# A minibinder for a Nitrospira radical SAM protein

A tyrosine projects from a helix of the target, a radical SAM core domain-containing protein from Nitrospira sp., close to the open edge of a beta strand. The site offers both greasy side chains to lean on and backbone to pair with. Every structure and outcome here was predicted by computer, and none was tested experimentally.

Target sequence: MNRRYAVREYEELVEQAIALMPDLGLGTDLMVGFPGEDELAFANTVRTVERLPFSYFHVFSYSARPGTAAARLEDQIPPAVIRQRSKALAELSRTKALAFYQQQIGRTLPVLFEQGERDGFRTGTTANFTRVAVAADAVEAGSIHQVTITGIMDGLAYGRPVATVLAPSHRPLL

Starting binder, 75 residues: MEKLKMKQLEINAGRPDDDDDDKPPPFKVTVRFLENDDGGVKIQGLHISISPDDYLDDDDLKLLSDVIKGRVYDN

A model of the two together, with the target as the first chain:
Amino acid sequence: MNRRYAVREYEELVEQAIALMPDLGLGTDLMVGFPGEDELAFANTVRTVERLPFSYFHVFSYSARPGTAAARLEDQIPPAVIRQRSKALAELSRTKALAFYQQQIGRTLPVLFEQGERDGFRTGTTANFTRVAVAADAVEAGSIHQVTITGIMDGLAYGRPVATVLAPSHRPLL
Amino acid sequence: MEKLKMKQLEINAGRPDDDDDDKPPPFKVTVRFLENDDGGVKIQGLHISISPDDYLDDDDLKLLSDVIKGRVYDN
């Protein structure tokens, strides 16, 4: 199987990264639906990413480009099967992300906040790829704030800024 | 007083650039890190992208190892 030698060494490096940096956010890209992906190959993919210490992964569905060697391969996967496999891996990625965010509870982390707000919350991202929500009036968009993570809300880490320069719900600082 | 800067690097390995801009690189490591005012660097995130048409070779594995051990972002 074409995955055996390089896959094992890669997996060891992934595990070593977390051993050296236990708080590392570690992500990757996964593709589903490539020609020849039978049930065994997909099950092996699922078991592998369940075991490895990824904190998330992005799932891509195979789409052959016209005229490429991949477009000429036999054993194309039906679109409905591709959608089912993509959904299964996306659910696994969400589960891993939630577990990783739970590991952040009690930590104070710098968060870079994006523009905009939704439903009274502002979201940002830590350097270790933790997605964080705070009350929208607690932080200024486009800046880094130290946030103590207190829980999980709607699939995101949730927290409170430790040292805010913004006044609550009113004008930003002058 | 010290301020933290959140920065990101993308590092490619495994083959030379080609003229087809529509083609993703075969192997890419995205490193996200924090930098303090003294220039100290602390890796916080890695995202590893592997082209579905390629496999890691020894050069890709060495690059990943070097990133994990902190040898690449010093430059």

In the starting model, the binder's third strand paired with the target's Gly25 and Gly27, while its helix lay against that tyrosine, Tyr10, and nearby Leu13. Its first two strands reached the target's Pro110 and Ala127. Each variant was built on the current lead, initially this design, and compared with it.

## The binder's sheet

Leu4Ile changed a loop residue that only grazed the target's Pro110, Ile144 and Gln146. Per the model, recognition of the target probably stayed about the same, and the edit was not kept. Isoleucine settled against Pro110, apparently a minor change at the rim.

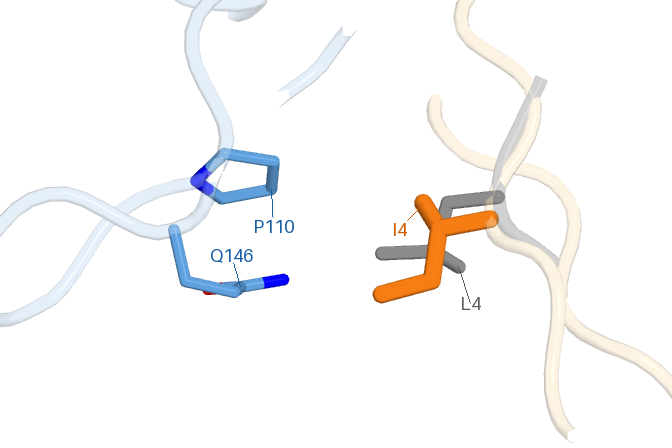
Leu4Ile near the target's Pro110 and Gln146, with the old side chain gray, the new one orange and target residues blue. These views use one predicted model apiece and draw its polar contacts as dashes; the description keeps to bonds found in a majority of the models.

Met6Pro, Leu34Ile and Ile48Val came together, one in each strand. Met6 had touched the target's Leu112, Thr126 and Ala127, Leu34 its Pro110 and Ala127, and Ile48 its Tyr10. Against the current lead, this variant lost on predicted affinity. Pro6 reached only Pro110 and Ala127, Ile34 only Pro110, and Val48 kept its backbone bonds but left Tyr10. Thinner packing may explain the loss, though no single edit could be blamed.

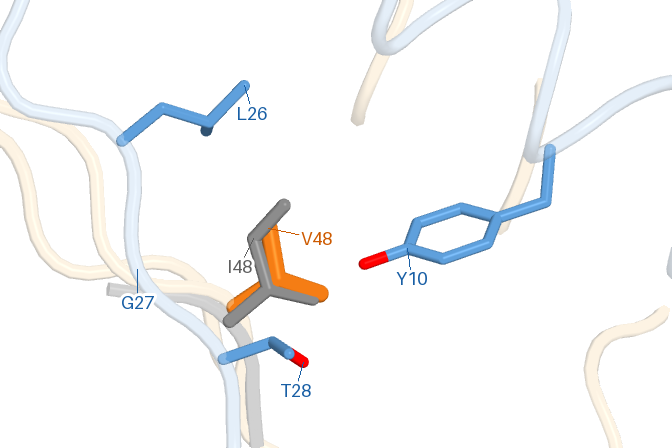
Ile48Val with the target's Tyr10, Leu26, Gly27 and Thr28.

Leu46Gln altered a third-strand residue that rested on the target's Leu24 and Leu26 and shared backbone hydrogen bonds with Gly25 and Gly27. The prediction came back far worse, and the model could no longer place the binder reliably. A polar amide was probably a poor substitute for hydrocarbon between those leucines.

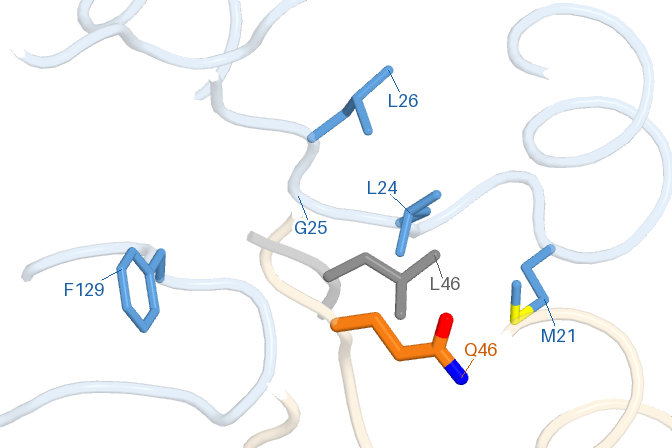
Leu46Gln among the target's Met21, Leu24, Gly25, Leu26 and Phe129.

## The loops and helix

The next variant combined Lys23Arg, Pro52Arg and Leu64Ile. In the loops, Lys23 had no lasting contact and Pro52 touched the target's Met31; in the helix, Leu64 met its Tyr10 and Leu13. The result was a worse predicted binder. Ile64 kept both partners, but neither arginine held on to anything, and the binder's Ile50 left Tyr10. The lost packing may have mattered, but the edits could not be separated.

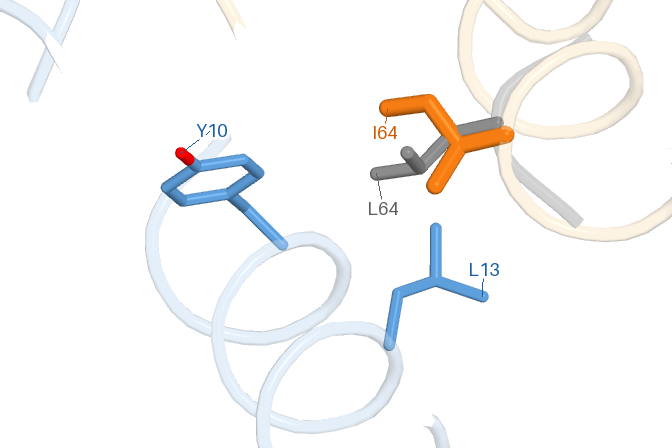
Leu64Ile beside the target's Tyr10 and Leu13.

Leu56Phe enlarged a loop residue that leaned on the target's Tyr10. Per the model, it probably enhanced recognition, and it became the current lead. Phenylalanine reached the target's Ala6 and Val7 as well as Tyr10, and the binder's Phe27 also met the tyrosine. The broad ring likely covered this nonpolar helix face more fully.

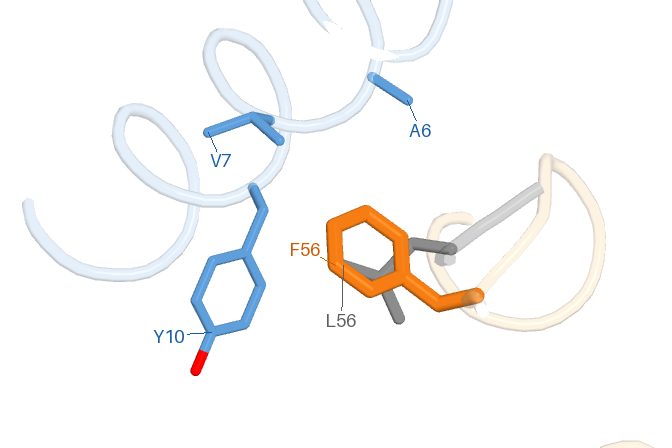
Leu56Phe with the target's Ala6, Val7 and Tyr10.

Asp18Glu, Phe33Tyr and Arg71Val changed a loop, the second strand and the helix, all at positions without lasting target contact. This variant won on predicted affinity and became the current lead, carrying Phe56 with it.

The new side chains made no steady contact either. However, the backbones of the binder's Ile48 and Ile50 gained hydrogen bonds to the target's Asp29, while its Ser49, Phe27 and Pro52 let go of Asp29, Tyr10 and Met31, respectively. Longer strand pairing may have helped, but the contacts did not reveal which edit caused it.

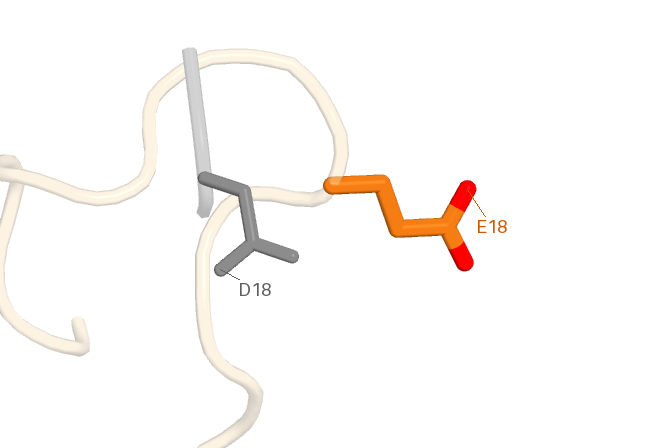
Asp18Glu, with the old binder laid onto the new pose and no target residue close enough to draw.

Asp58Glu lengthened a helix residue that touched the target's Arg3 and Ala6. The prediction came back about equal, so the current lead stood. Glutamate kept Ala6 and traded Arg3 for Asn2, suggesting room for either acid.

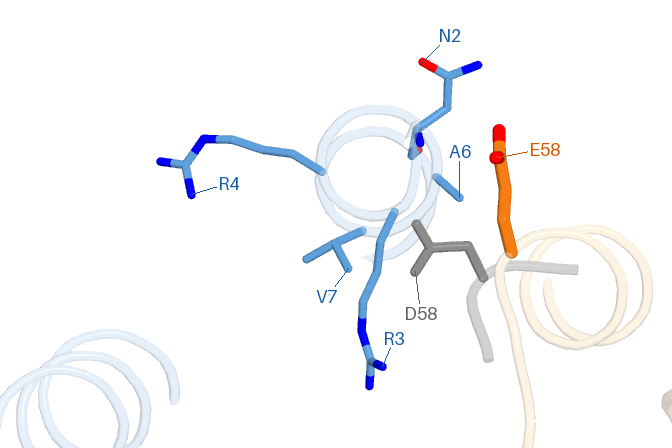
Asp58Glu near the target's Asn2, Arg3, Arg4, Ala6 and Val7.

## The strand edge and its flanks

Met6Ile, Leu46His and Ser65Gly were tried together. Met6 sat on the target's Leu112, Thr126 and Ala127, Leu46 on its Leu24 and Leu26, and Ser65, in the helix, brushed its Tyr10 and Leu13. The outcome was a far worse predicted binder, with no dependable placement. His46 was a natural suspect after the glutamine result, although glycine can also loosen a helix and no edit was isolated.

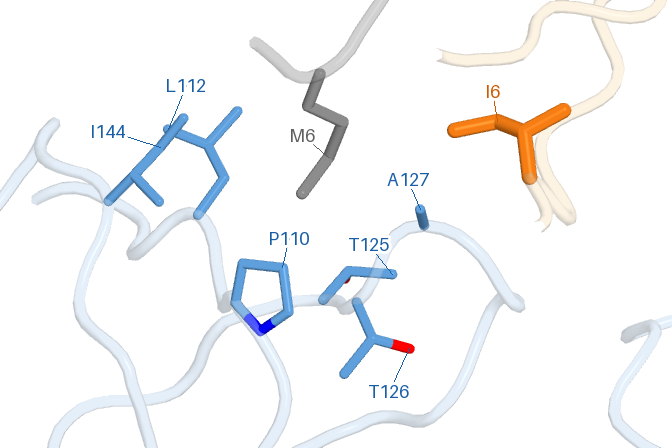
Met6Ile, with the variant laid onto the earlier design's pose near the target's Pro110, Leu112, Thr126 and Ala127.

Gly45Phe added a ring to a third-strand residue whose backbone bonded to that of the target's Ala127. Per the model, it probably impaired recognition. Phenylalanine touched the target's Gly25, Leu26, Gly27, Asn128 and Phe129, but the Ala127 bond disappeared, and the binder's His47 lost its hydrogen bond to the target's Tyr56 and its contact with His58. The ring seemed to gain surface by crowding out a precise fit.

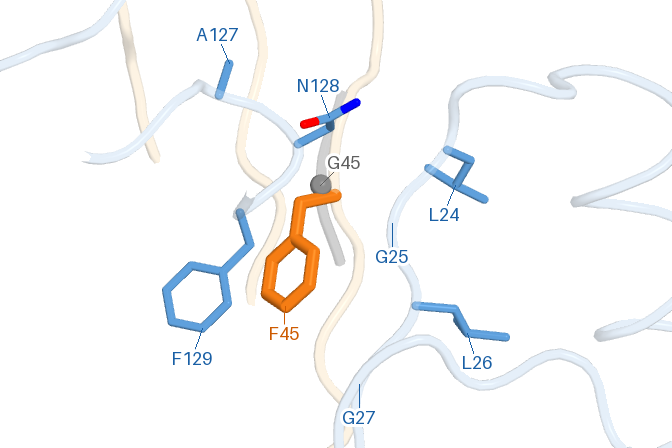
Gly45Phe between the target's Leu24 to Gly27 and Ala127 to Phe129.

Leu34Ile returned on its own, at the second-strand position touching the target's Pro110 and Ala127. It roughly tied with the current lead on predicted affinity and was not adopted. Isoleucine kept only Ala127, hinting that the earlier combined loss owed more to Met6Pro or Ile48Val.

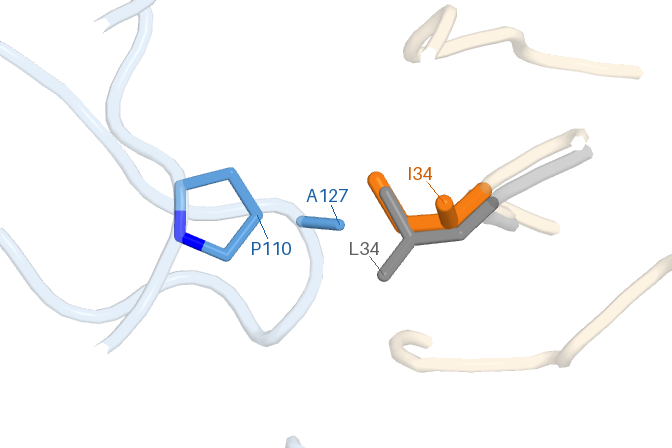
Leu34Ile beside the target's Pro110 and Ala127.

Ser51Val changed a loop residue with no persistent target contact. The prediction was about level, leaving the current lead in place. Valine found no partner either, which probably explained the indifference.

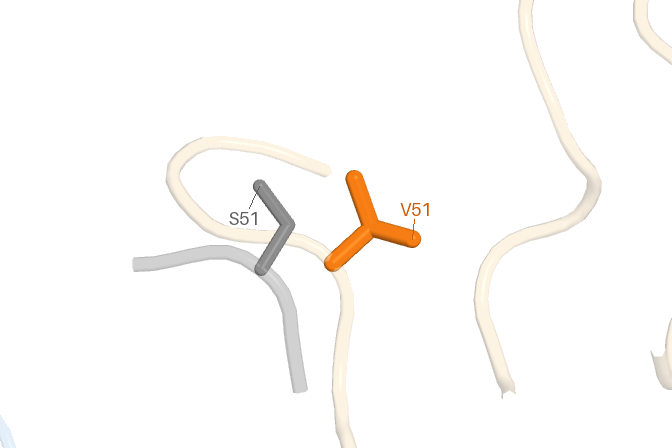
Ser51Val, with no target residue near enough to draw.

Another variant joined Leu34Tyr, Asp53Asn and Val72Leu. Leu34 touched the target's Pro110 and Ala127, loop residue Asp53 formed a salt bridge with its Arg65, and helix residue Val72 met its Ala17 and Met21. The result was little change in predicted binding, and none was kept.

Tyr34 added hydrogen bonds to the backbone of Pro110 and Ala127, Asn53 swapped the salt bridge for a bond to the target's Ser63 backbone, and Leu72 met Leu13 and Ala17. The binder's Lys62 also paired with the target's Glu9. Gains and losses may have cancelled.

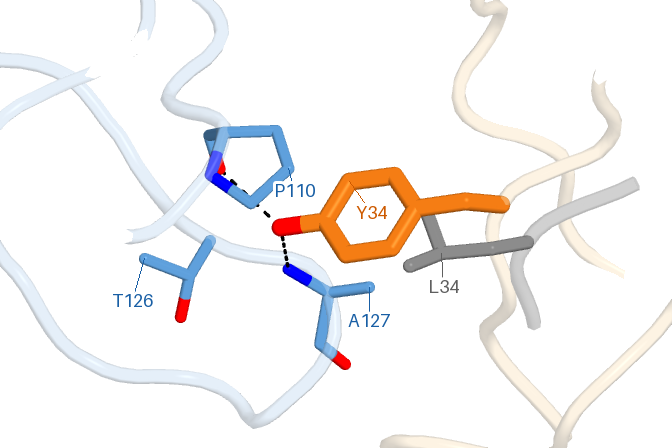
Leu34Tyr with the target's Pro110, Thr126 and Ala127.

## Along the target's helix

Ile48Glu put a charge on a third-strand residue that touched the target's Tyr10 and Thr28 and paired with the backbone of Gly27 and Asp29. Per the model, it probably impaired recognition severely. Glutamate kept the pairing and even hydrogen-bonded to Tyr10, but the binder's Ile50 lost its bond to Asp29, and its Asp58 and Leu61 left the target's Ala6. The new bond likely could not repay the cost of burying a charge.

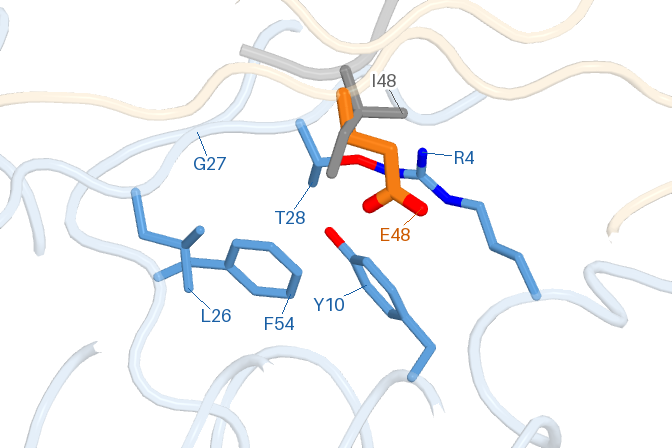
Ile48Glu among the target's Arg4, Tyr10, Leu26, Gly27, Thr28 and Phe54.

Leu64Asn replaced a helix residue resting on the target's Tyr10. Against the current lead, it lost heavily on predicted affinity. Asparagine made no lasting contact, and the binder took a different pose. Leucine had probably helped seat the helix in a way a short polar side chain could not.

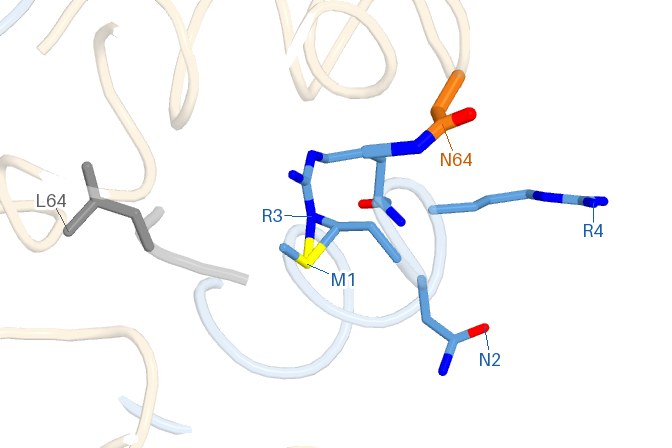
Leu64Asn, with the old binder laid onto the new pose near the target's Met1, Asn2, Arg3 and Arg4.

Lys62Glu reversed the charge of a helix residue touching the target's Ala6. The prediction came back much the same, and lysine stayed. Glutamate merely skimmed the target's Tyr5, Ala6 and Glu9, so it was probably exposed enough for charge to matter little.

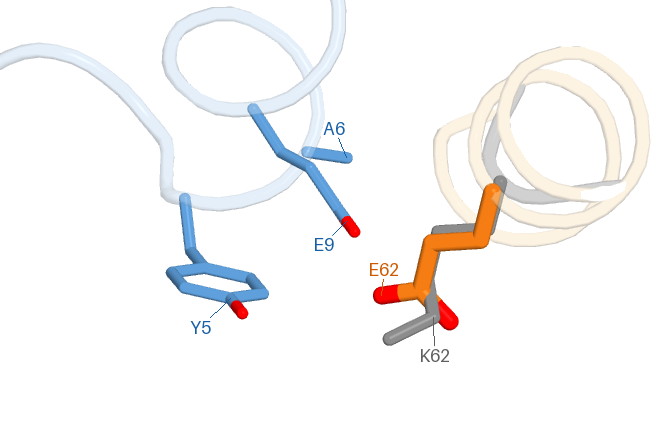
Lys62Glu near the target's Tyr5, Ala6 and Glu9.

Ile50Val trimmed a third-strand residue that lay against the target's Asp29 and bonded to it through the backbone. Predicted binding hardly changed, and the current lead stood. Valine preserved both interactions, so the extra carbon seemed dispensable.

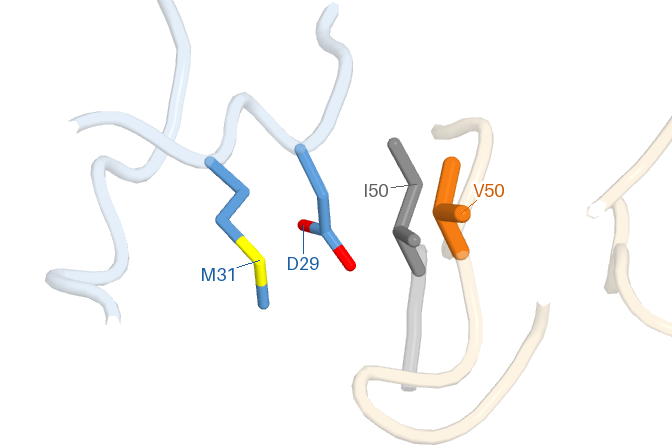
Ile50Val beside the target's Asp29 and Met31.

Leu61Asp altered a helix residue nestled against the target's Ala6, Val7 and Tyr10. Per the model, it probably impaired recognition badly. Aspartate held no steady contact, the pose shifted, and the binder's Ile50 left the target's Asp29 while its His47 left Phe129. A short, charged group probably could not fill this greasy patch.

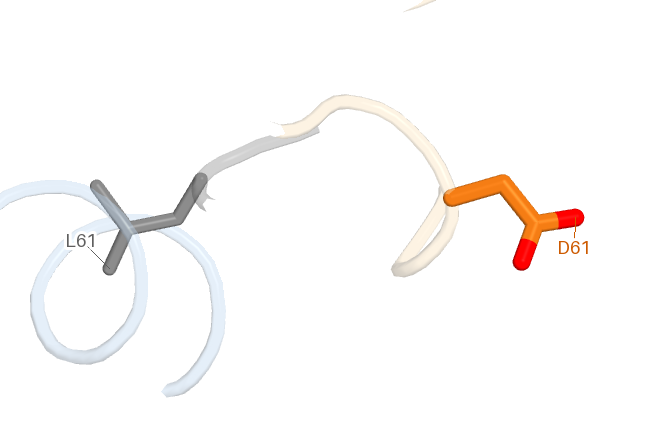
Leu61Asp, with the old binder laid onto the new pose and no target residue close enough to draw.

## The whole interface

The best design carried Asp18Glu, Phe33Tyr, Leu56Phe and Arg71Val. It was predicted to bind better than the start, with a confidently modelled interface.

Final binder: MEKLKMKQLEINAGRPDEDDDDKPPPFKVTVRYLENDDGGVKIQGLHISISPDDYFDDDDLKLLSDVIKGVVYDN

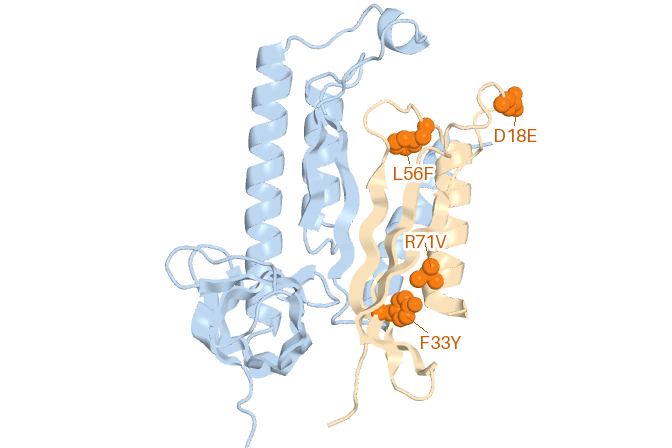
The final complex, with the target pale blue, the binder pale orange and side chains that differ from the start as orange spheres.

The predictions favored a binder strand paired along the target's Gly25 to Asp29, with hydrophobic residues holding it and the helix in place. That meant binder Leu46 against the target's Leu24 and Leu26, and binder Ile48, Leu61 and Leu64 around its Tyr10. They also favored glycine at binder position 45, apparently preserving the bonds of neighboring His47. Phenylalanine beat leucine at position 56, although it was no longer a steady contact in the final model.

Binder positions 4, 34, 50, 51, 58 and 62 tolerated the single edits tried. What the predictions argued against was bulk at position 45 and, most strongly, polar or charged side chains at 46, 48, 61 and 64, even one offering a new hydrogen bond.